The target is a CAP domain-containing protein from Micrococcales, possibly just one domain of the full protein, and the binder is a 125-residue nanobody. The site combines loops, a short strand and helical segments, with acidic side chains next to small and nonpolar ones.

Target: MLEPTDPARYAALVVSETNELRAGTDSPELTTDVCATEAATARAEQLVGRSELDHAPLDDVIASCAPPGGTAAENLSRAAASPAQVVEAWDGSPGHRANLLDPALTRVGVGCVVDTTTGPEQMLCSQVFLG

Starting nanobody: QVQLQESGGGLVQAGGSLRLSCAASGRTDSTRVMGWFRKAPGKEREFVAAIFWSTGVTYYADSVKGRFAFSRDNAKNTVYLQMNSLKPEDTAVYYCVASNSDKYSIGKPDYYDYWGQGTQVTVSS

Structure prediction before any mutation:
Amino acid sequence: MLEPTDPARYAALVVSETNELRAGTDSPELTTDVCATEAATARAEQLVGRSELDHAPLDDVIASCAPPGGTAAENLSRAAASPAQVVEAWDGSPGHRANLLDPALTRVGVGCVVDTTTGPEQMLCSQVFLG
Amino acid sequence: QVQLQESGGGLVQAGGSLRLSCAASGRTDSTRVMGWFRKAPGKEREFVAAIFWSTGVTYYADSVKGRFAFSRDNAKNTVYLQMNSLKPEDTAVYYCVASNSDKYSIGKPDYYDYWGQGTQVTVSS
């Protein structure tokens, strides 16, 4: 099965896979948020070509997106993998898993870009949560 | 380093009011969030309220929304929690908290680097 190469379609599948994981818990389903999606896309674009995926401060996300509970989080990935494999990898990492399953988070945006600058083609994604 | 000192707790009848104060010393411009948590016997520490220092925007737990009001006095490095329409279930030790973290998990105790000693609030029926 070929991996989706369209970043927008890939991002949508990451959201779907995240909500499948949450459906097995008491956490509410995440709704897609335009502000979070724009922030995530900008983050992914900023990280293209970088040797390390460093989280940015979430101050701007809080200010711009004004989450109703004052809470935000970010997961990052760069991989030649399917959306399901990305979410599985995050689920296996305690810090990322905490974000995936946090019941205080209620909205999500995922932005992805293709990164060809570090060798084989990879999908670089930022997943921004609001709550 | 930030040090936090609560005051204003006490005994009050249901329906009454109290104002808690928290004075910060050693505070630097890097503080992002100040807030209040409470712990009742047999319960986990519970988020009560927070204020974002840069914007002044406040957040409240659903259980206190509409009854409690958070405010600040930048000149005195002090925040206040006005507690109105108090109920017996508000009985707890109230802790002033602060965080420098840019990861904004305001409902979680582990987000806060600094904790006061606590002040007891007791609401009798």

Both the structures and the binding outcomes here were computed, with no affinity measurements behind them. Numbering is sequential along each chain rather than by an antibody scheme, and residues belong to the binder unless marked as the target's.

At the start, Arg32 in CDR1 formed a salt bridge with target Asp59. In CDR2, Phe52 touched target Ile62 and Gly70, and Tyr59 lay along the target's Pro68–Gly70 loop. CDR3 met the site through Asp102, Lys103, Tyr104, Ile106 and Lys108, the last pairing with target Asp102. Each step was compared with the reference, the best design up to then.

## Step 1: positions 59, 104 and 106

Tyr59Met, Tyr104Asn and Ile106Pro were predicted to be very harmful, and no reliable pose emerged. Tyr104 had covered target Leu58, Asp59 and Ile62, while Tyr59 and Ile106 both touched target Gly70. Losing both rings probably removed too much contact surface, and proline may have strained CDR3.

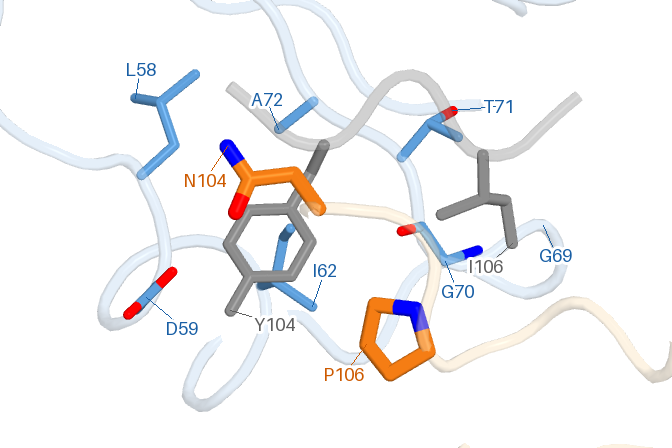
Tyr104Asn and Ile106Pro near target Leu58, Ile62 and Gly70, with old side chains gray, new ones orange and target residues blue. These views use one predicted model apiece and draw its polar contacts as dashes; some don't hold up in repeat predictions, and the text doesn't count them.

## Step 2: positions 102, 104 and 105

Asp102Gly, Tyr104Ile and Ser105Thr ranked far worse, again without a dependable pose. Glycine removed a negative charge near target Asp59 but may have loosened the backbone that bonded to target Leu58. Isoleucine could not reproduce Tyr104's side-chain hydrogen bond to target Asp59.

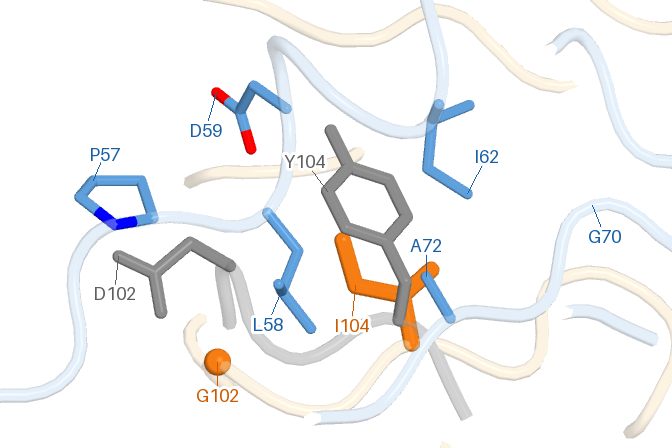
Tyr104Ile and Asp102Gly beside target Pro57, Leu58, Asp59 and Ile62.

## Step 3: positions 103 and 105

With Lys103Gln and Ser105Tyr, the modelled interface improved greatly, and this became the reference. Lys103 had bonded to the backbone of target Ala56; glutamine instead rested on target Ala73 and hydrogen-bonded to target Asn99 and the Glu74 backbone. Ser105 had only grazed target Thr71, whereas tyrosine spread over target Thr71, Ala73, Asp102 and Leu105 and also bonded to target Asn99.

Together they apparently filled an underused patch, outweighing the loss of Arg32's salt bridge. Ser54 also gained a hydrogen bond to target Asp59.

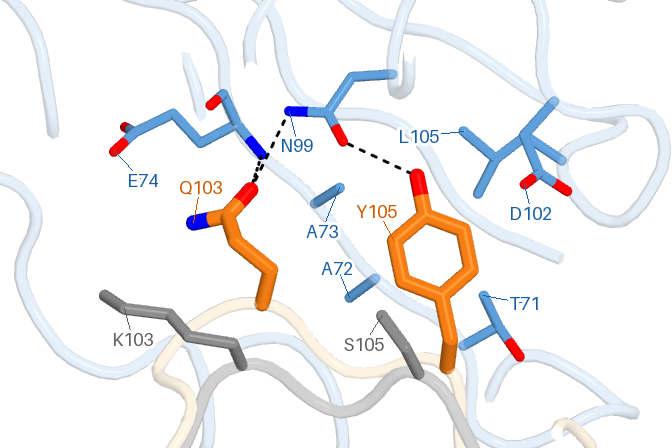
Lys103Gln and Ser105Tyr with target Thr71, Ala73, Glu74, Asn99 and Leu105.

## Step 4: positions 52, 102 and 108

Phe52Arg, Asp102Ile and Lys108Arg came out far behind in the prediction, leaving the pose uncertain. Asp102 had little contact to lose, and arginine preserved the charge at 108. Putting a charge where Phe52 had met target Ile62 was therefore a plausible culprit.

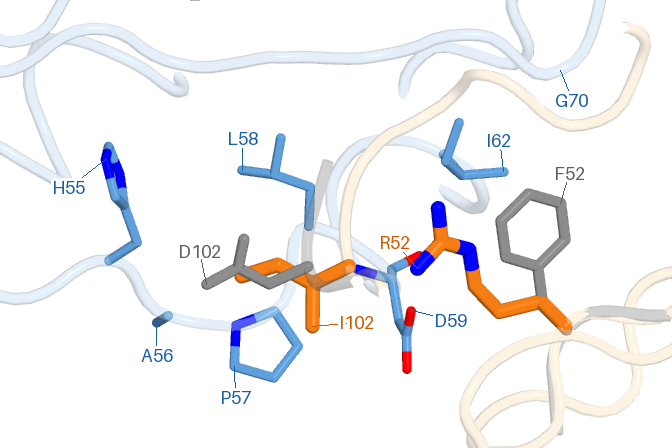
Phe52Arg and Asp102Ile, overlaid on the earlier pose, near target Pro57, Leu58 and Ile62.

## Step 5: positions 32, 54 and 102

Arg32Tyr, Ser54Arg and Asp102Lys were predicted to be advantageous and were carried forward. Tyr32 kept arginine's contact with target Pro57. Arg54 replaced serine's hydrogen bond with salt bridges to target Asp59 and Asp60. Unlike the loosely engaged aspartate, Lys102 lay against target Ala56 and Pro57 and bonded to the backbones of target His55 and Leu58. More positive charge likely suited this acidic stretch, though the individual contributions were not separated.

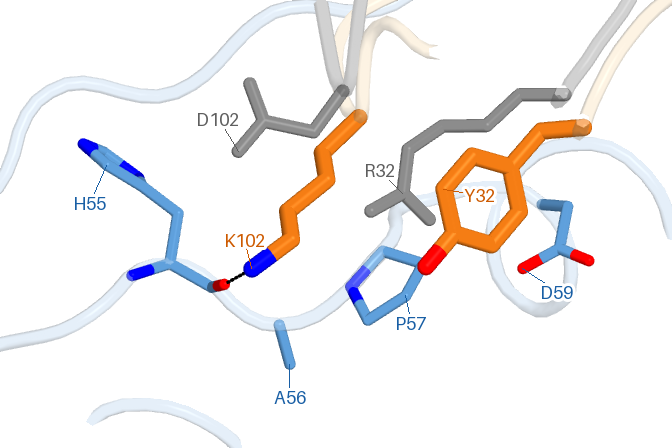
Asp102Lys and Arg32Tyr alongside target His55, Ala56, Pro57 and Asp59.

## Step 6: positions 32 and 105

Tyr32Trp with Tyr105Asn ranked much worse. Tryptophan added contact with target Asp59. Asparagine kept target Thr71 and bonded to target Asp102, but gave up target Ala73, Leu105 and Asn99, and Lys108's salt bridge vanished too. A small polar group seemed a poor substitute for the ring.

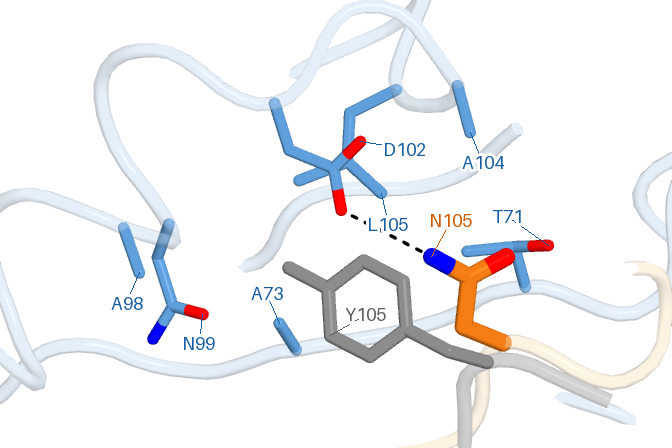
Tyr105Asn among target Thr71, Ala73, Asn99, Asp102 and Leu105.

## Step 7: positions 105 and 106

Tyr105Asn and Ile106Tyr were predicted to be severely damaging, and the complex could not be placed with confidence. Beyond the loss of the ring at 105, tyrosine may have fitted poorly where Ile106 had nestled against target Gly69 and Gly70.

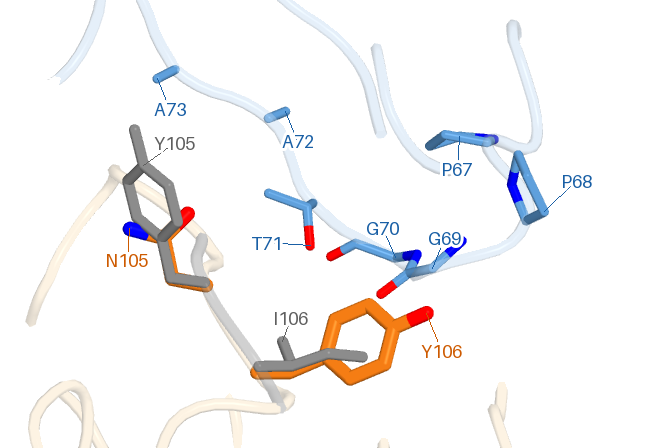
Tyr105Asn and Ile106Tyr, superimposed on the earlier pose, by target Gly69, Gly70, Thr71 and Ala73.

## Step 8: positions 59 and 105

The pair Tyr59Arg and Tyr105Asn fell far behind in the prediction and gave no trustworthy pose. Tyr59 had covered target Ile62 and Pro67–Gly70 and bonded to that loop's backbone. Prolines and glycines suit a flat ring and offer arginine no countercharge, although Tyr105Asn might have explained the loss by itself.

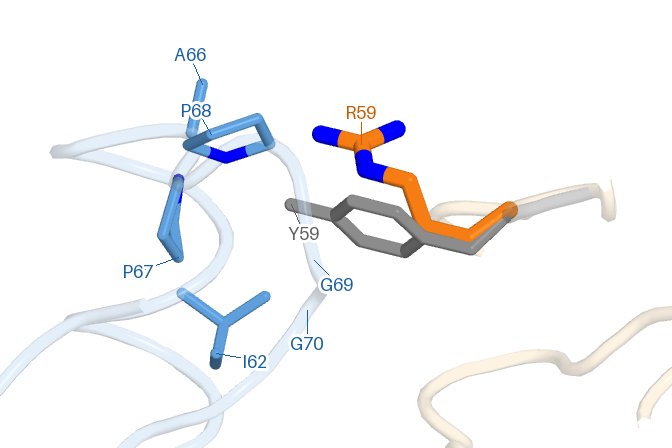
Tyr59Arg, placed on the earlier pose, beside target Ile62 and Pro67–Gly70.

## Step 9: positions 32, 52 and 103

Tyr32Lys, Phe52Tyr and Gln103Leu ranked far worse, with no convincing pose. Leucine's side chain could not make Gln103's hydrogen bonds to target Glu74 and Asn99. The new hydroxyl near target Ile62, or losing the ring against target Pro57, may also have mattered.

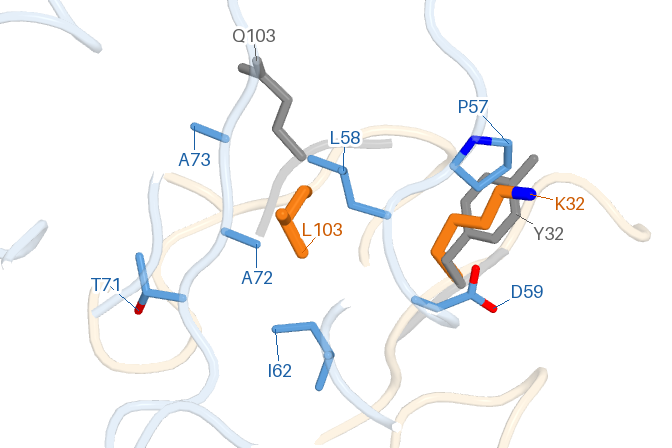
Gln103Leu and Tyr32Lys, mapped onto the earlier pose, near target Pro57, Ala72 and Ala73.

## Step 10: positions 53 and 55

Trp53Leu and Thr55Val came out ahead in the prediction, giving a new reference. Neither residue at 53 touched the target consistently. Valine kept threonine's contact with target Ala63 and added target Asp59, while Val57 took over contact with target Ile62 from Tyr59. Swapping a hydroxyl for a methyl plausibly suited this helix face, but an indirect effect from position 53 remained possible.

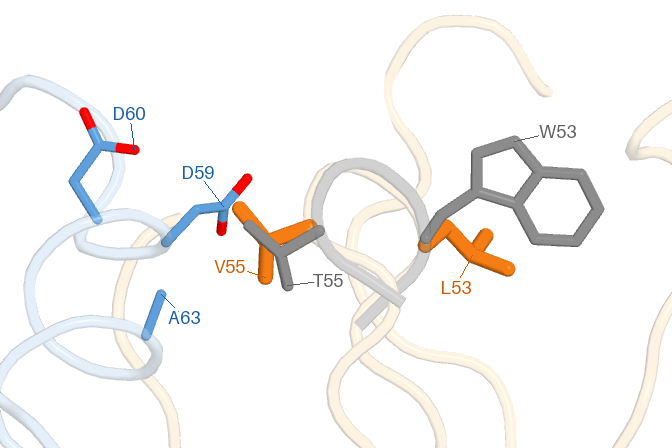
Thr55Val and Trp53Leu with target Asp59, Asp60 and Ala63.

## Step 11: positions 102 and 105

After Lys102Phe and Tyr105Ser, the modelled interface deteriorated sharply. Phenylalanine retained lysine's contacts and added target His55, but serine merely brushed target Gly70 and Thr71. Uncovering the patch beneath Tyr105 was probably costly.

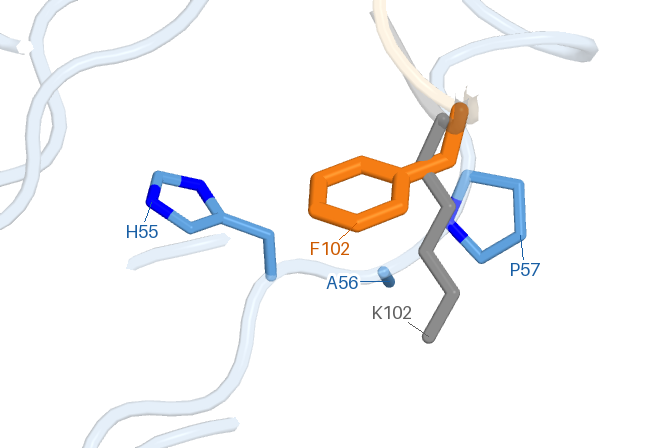
Lys102Phe next to target His55, Ala56 and Pro57.

## Step 12: positions 59 and 102

Tyr59Trp and Lys102Met were predicted to be very harmful. Tryptophan reached target Ile62 and Ala66 and added a bond to the target Pro68 backbone, methionine added target His55 and Ala56, and Val57 lost target Ile62. These contacts did not explain so large a drop.

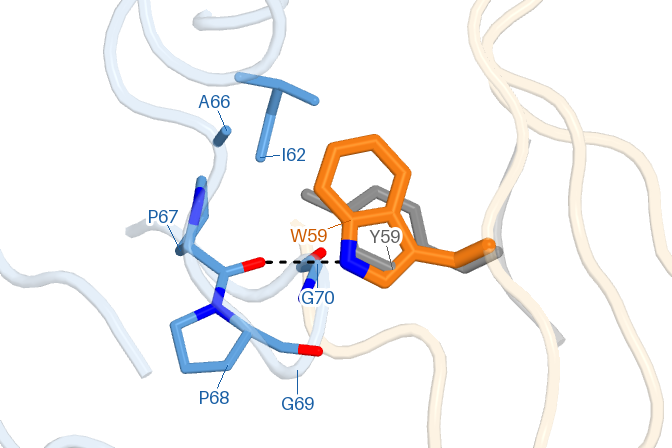
Tyr59Trp against target Ile62 and Ala66–Gly70.

## Step 13: positions 102 and 105

Lys102Asp with Tyr105Ser ranked worse. Aspartate kept target Pro57 but lost the backbone bond to target Leu58. Serine again made little contact, and Gln103 lost its bond to target Asn99. The drop was milder than with phenylalanine in step 11, so charge alone could not explain the preferences at 102.

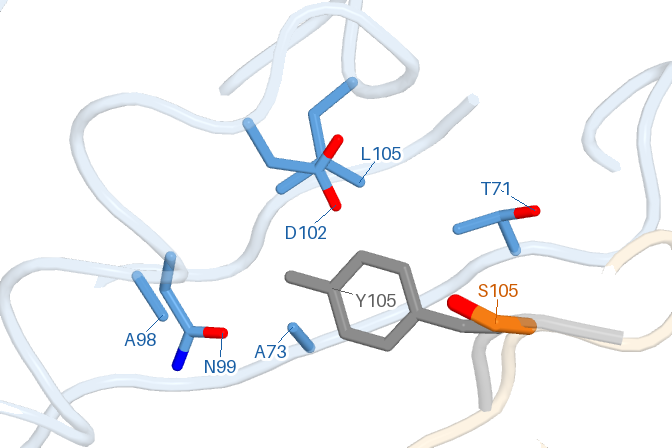
Tyr105Ser amid target Thr71, Ala73, Asn99 and Leu105.

## Step 14: positions 104 and 106

Tyr104Phe and Ile106Arg finished well behind in the prediction. Phenylalanine preserved tyrosine's contacts, arginine kept isoleucine's and added a bond to the target Gly69 backbone, and Tyr105 lost touch with target Asp102. The contacts left the cause unclear, though an unpaired charge against the glycine loop may have been costly.

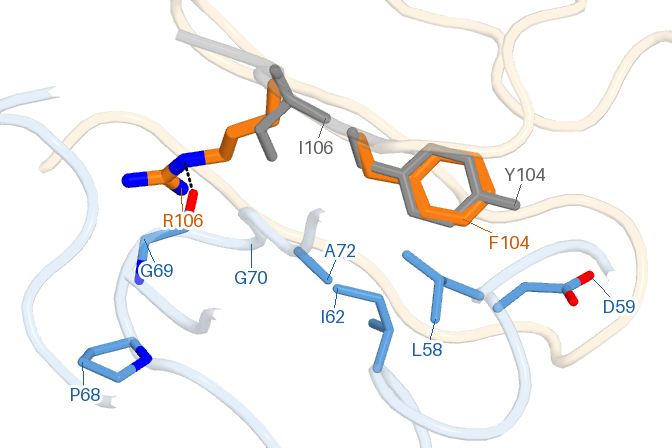
Tyr104Phe and Ile106Arg near target Leu58, Ile62, Gly69 and Gly70.

## Step 15: positions 54 and 106

Arg54Glu and Ile106Tyr were predicted to be highly damaging, and no reliable pose was found. Glutamate turned a salt-bridge partner of target Asp59 into a like charge, presumably causing repulsion. Tyrosine may again have crowded the target's glycine loop.

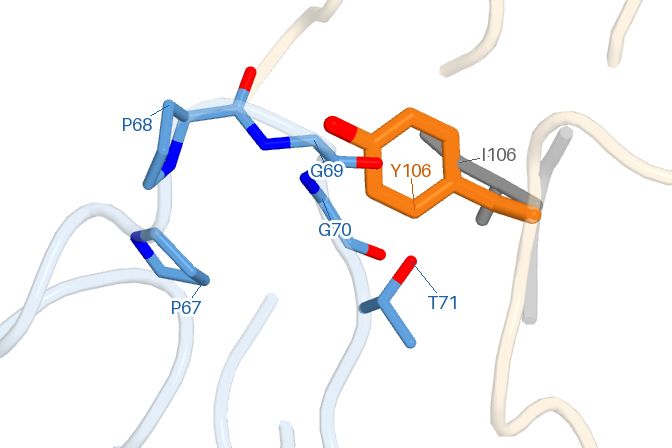
Ile106Tyr, set onto the earlier pose, beside target Pro67–Thr71.

## Step 16: positions 52, 104 and 105

The modelled interface deteriorated greatly with Phe52Trp, Tyr104Gln and Tyr105His. Gln104 kept only the backbone bond to target Ala72, while Trp52 now touched target Leu58, Asp59 and Ile62. His105 bonded to target Asp102 but lost target Ala73, Leu105 and Asn99. The larger ring at 52 apparently could not compensate for both tyrosines.

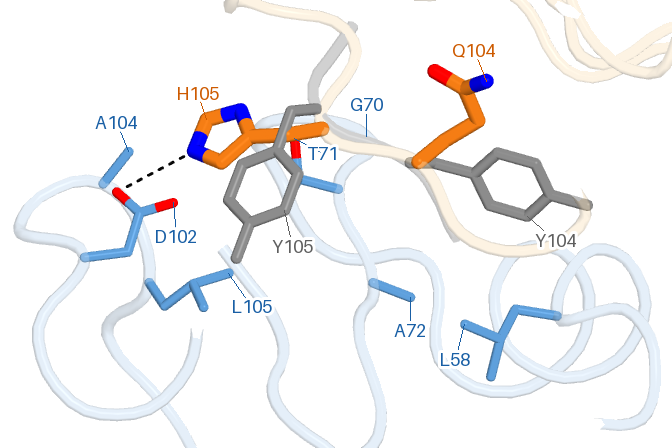
Tyr105His and Tyr104Gln with target Leu58, Thr71, Ala72 and Asp102.

## Step 17: positions 32, 104 and 105

Tyr32Ile, Tyr104His and Tyr105His ranked worse. Ile32 kept target Pro57 and added target Asp59, but His105 touched only target Thr71. His104 still covered target Leu58 and Ile62, which may have helped make this loss milder than in step 16.

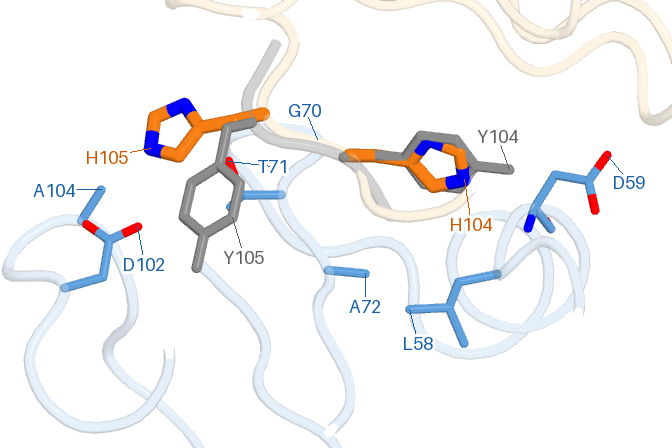
Tyr104His and Tyr105His near target Leu58, Asp59, Thr71 and Ala72.

## Step 18: positions 59 and 108

Tyr59Ile and Lys108Asn came out far behind in the prediction, without a credible pose. Isoleucine lacked the ring and hydroxyl that tyrosine had presented to the target's Pro67–Gly70 loop, and neutral asparagine could not form a salt bridge with target Asp102.

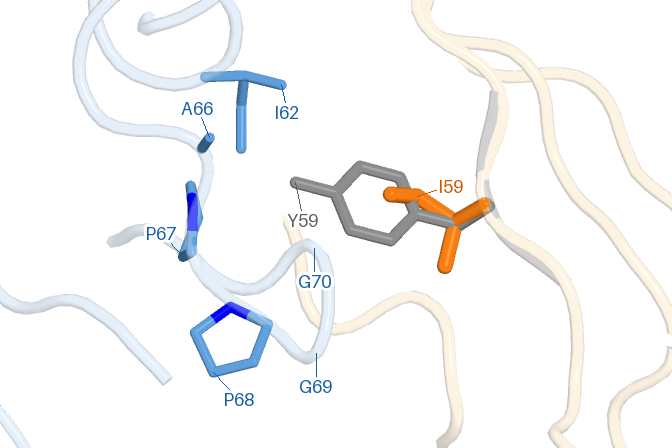
Tyr59Ile, overlaid on the earlier pose, by target Ile62 and Pro67–Gly70.

## The resulting design

The best design came from step 10. It ranked far better than the start, had a confidently predicted interface, and carried Arg32Tyr, Trp53Leu, Ser54Arg, Thr55Val, Asp102Lys, Lys103Gln and Ser105Tyr.

Final nanobody: QVQLQESGGGLVQAGGSLRLSCAASGRTDSTYVMGWFRKAPGKEREFVAAIFLRVGVTYYADSVKGRFAFSRDNAKNTVYLQMNSLKPEDTAVYYCVASNSKQYYIGKPDYYDYWGQGTQVTVSS

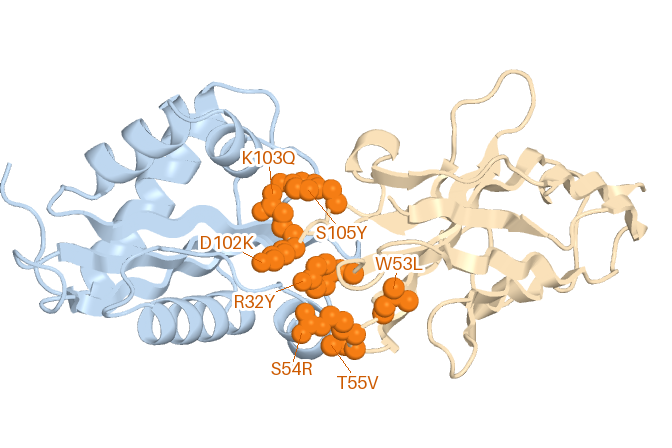
The whole final complex, with the target pale blue, the binder pale orange and side chains that differ from the start as orange spheres.

## What this target wants

Every step combined changes, so preferences at single positions were inferred. The predictions favored a CDR3 with Tyr104 over target Leu58 and Ile62, Tyr105 spanning target Thr71, Ala73 and Leu105, and Gln103 joining it in hydrogen-bonding to target Asn99. Backbone bonds from positions 102 and 104 to target Leu58 and Ala72 supported this core.

Around it, they favored Tyr59 and a compact, nonpolar Ile106 against the target's proline and glycine loop, with Phe52, Val55 and Val57 on the helix face bearing target Ile62 and Ala63. Tyr32 and Lys102 met target Pro57, while positive Arg54 and Lys108 paired with target Asp59 and Asp102 respectively.

The predictions disfavored designs with smaller residues at 104 or 105, a replacement for Tyr59 or Phe52, leucine at 103, an acid at 54, or proline, tyrosine or arginine at 106. Extra contacts from a bigger side chain were no guarantee of a better predicted interface.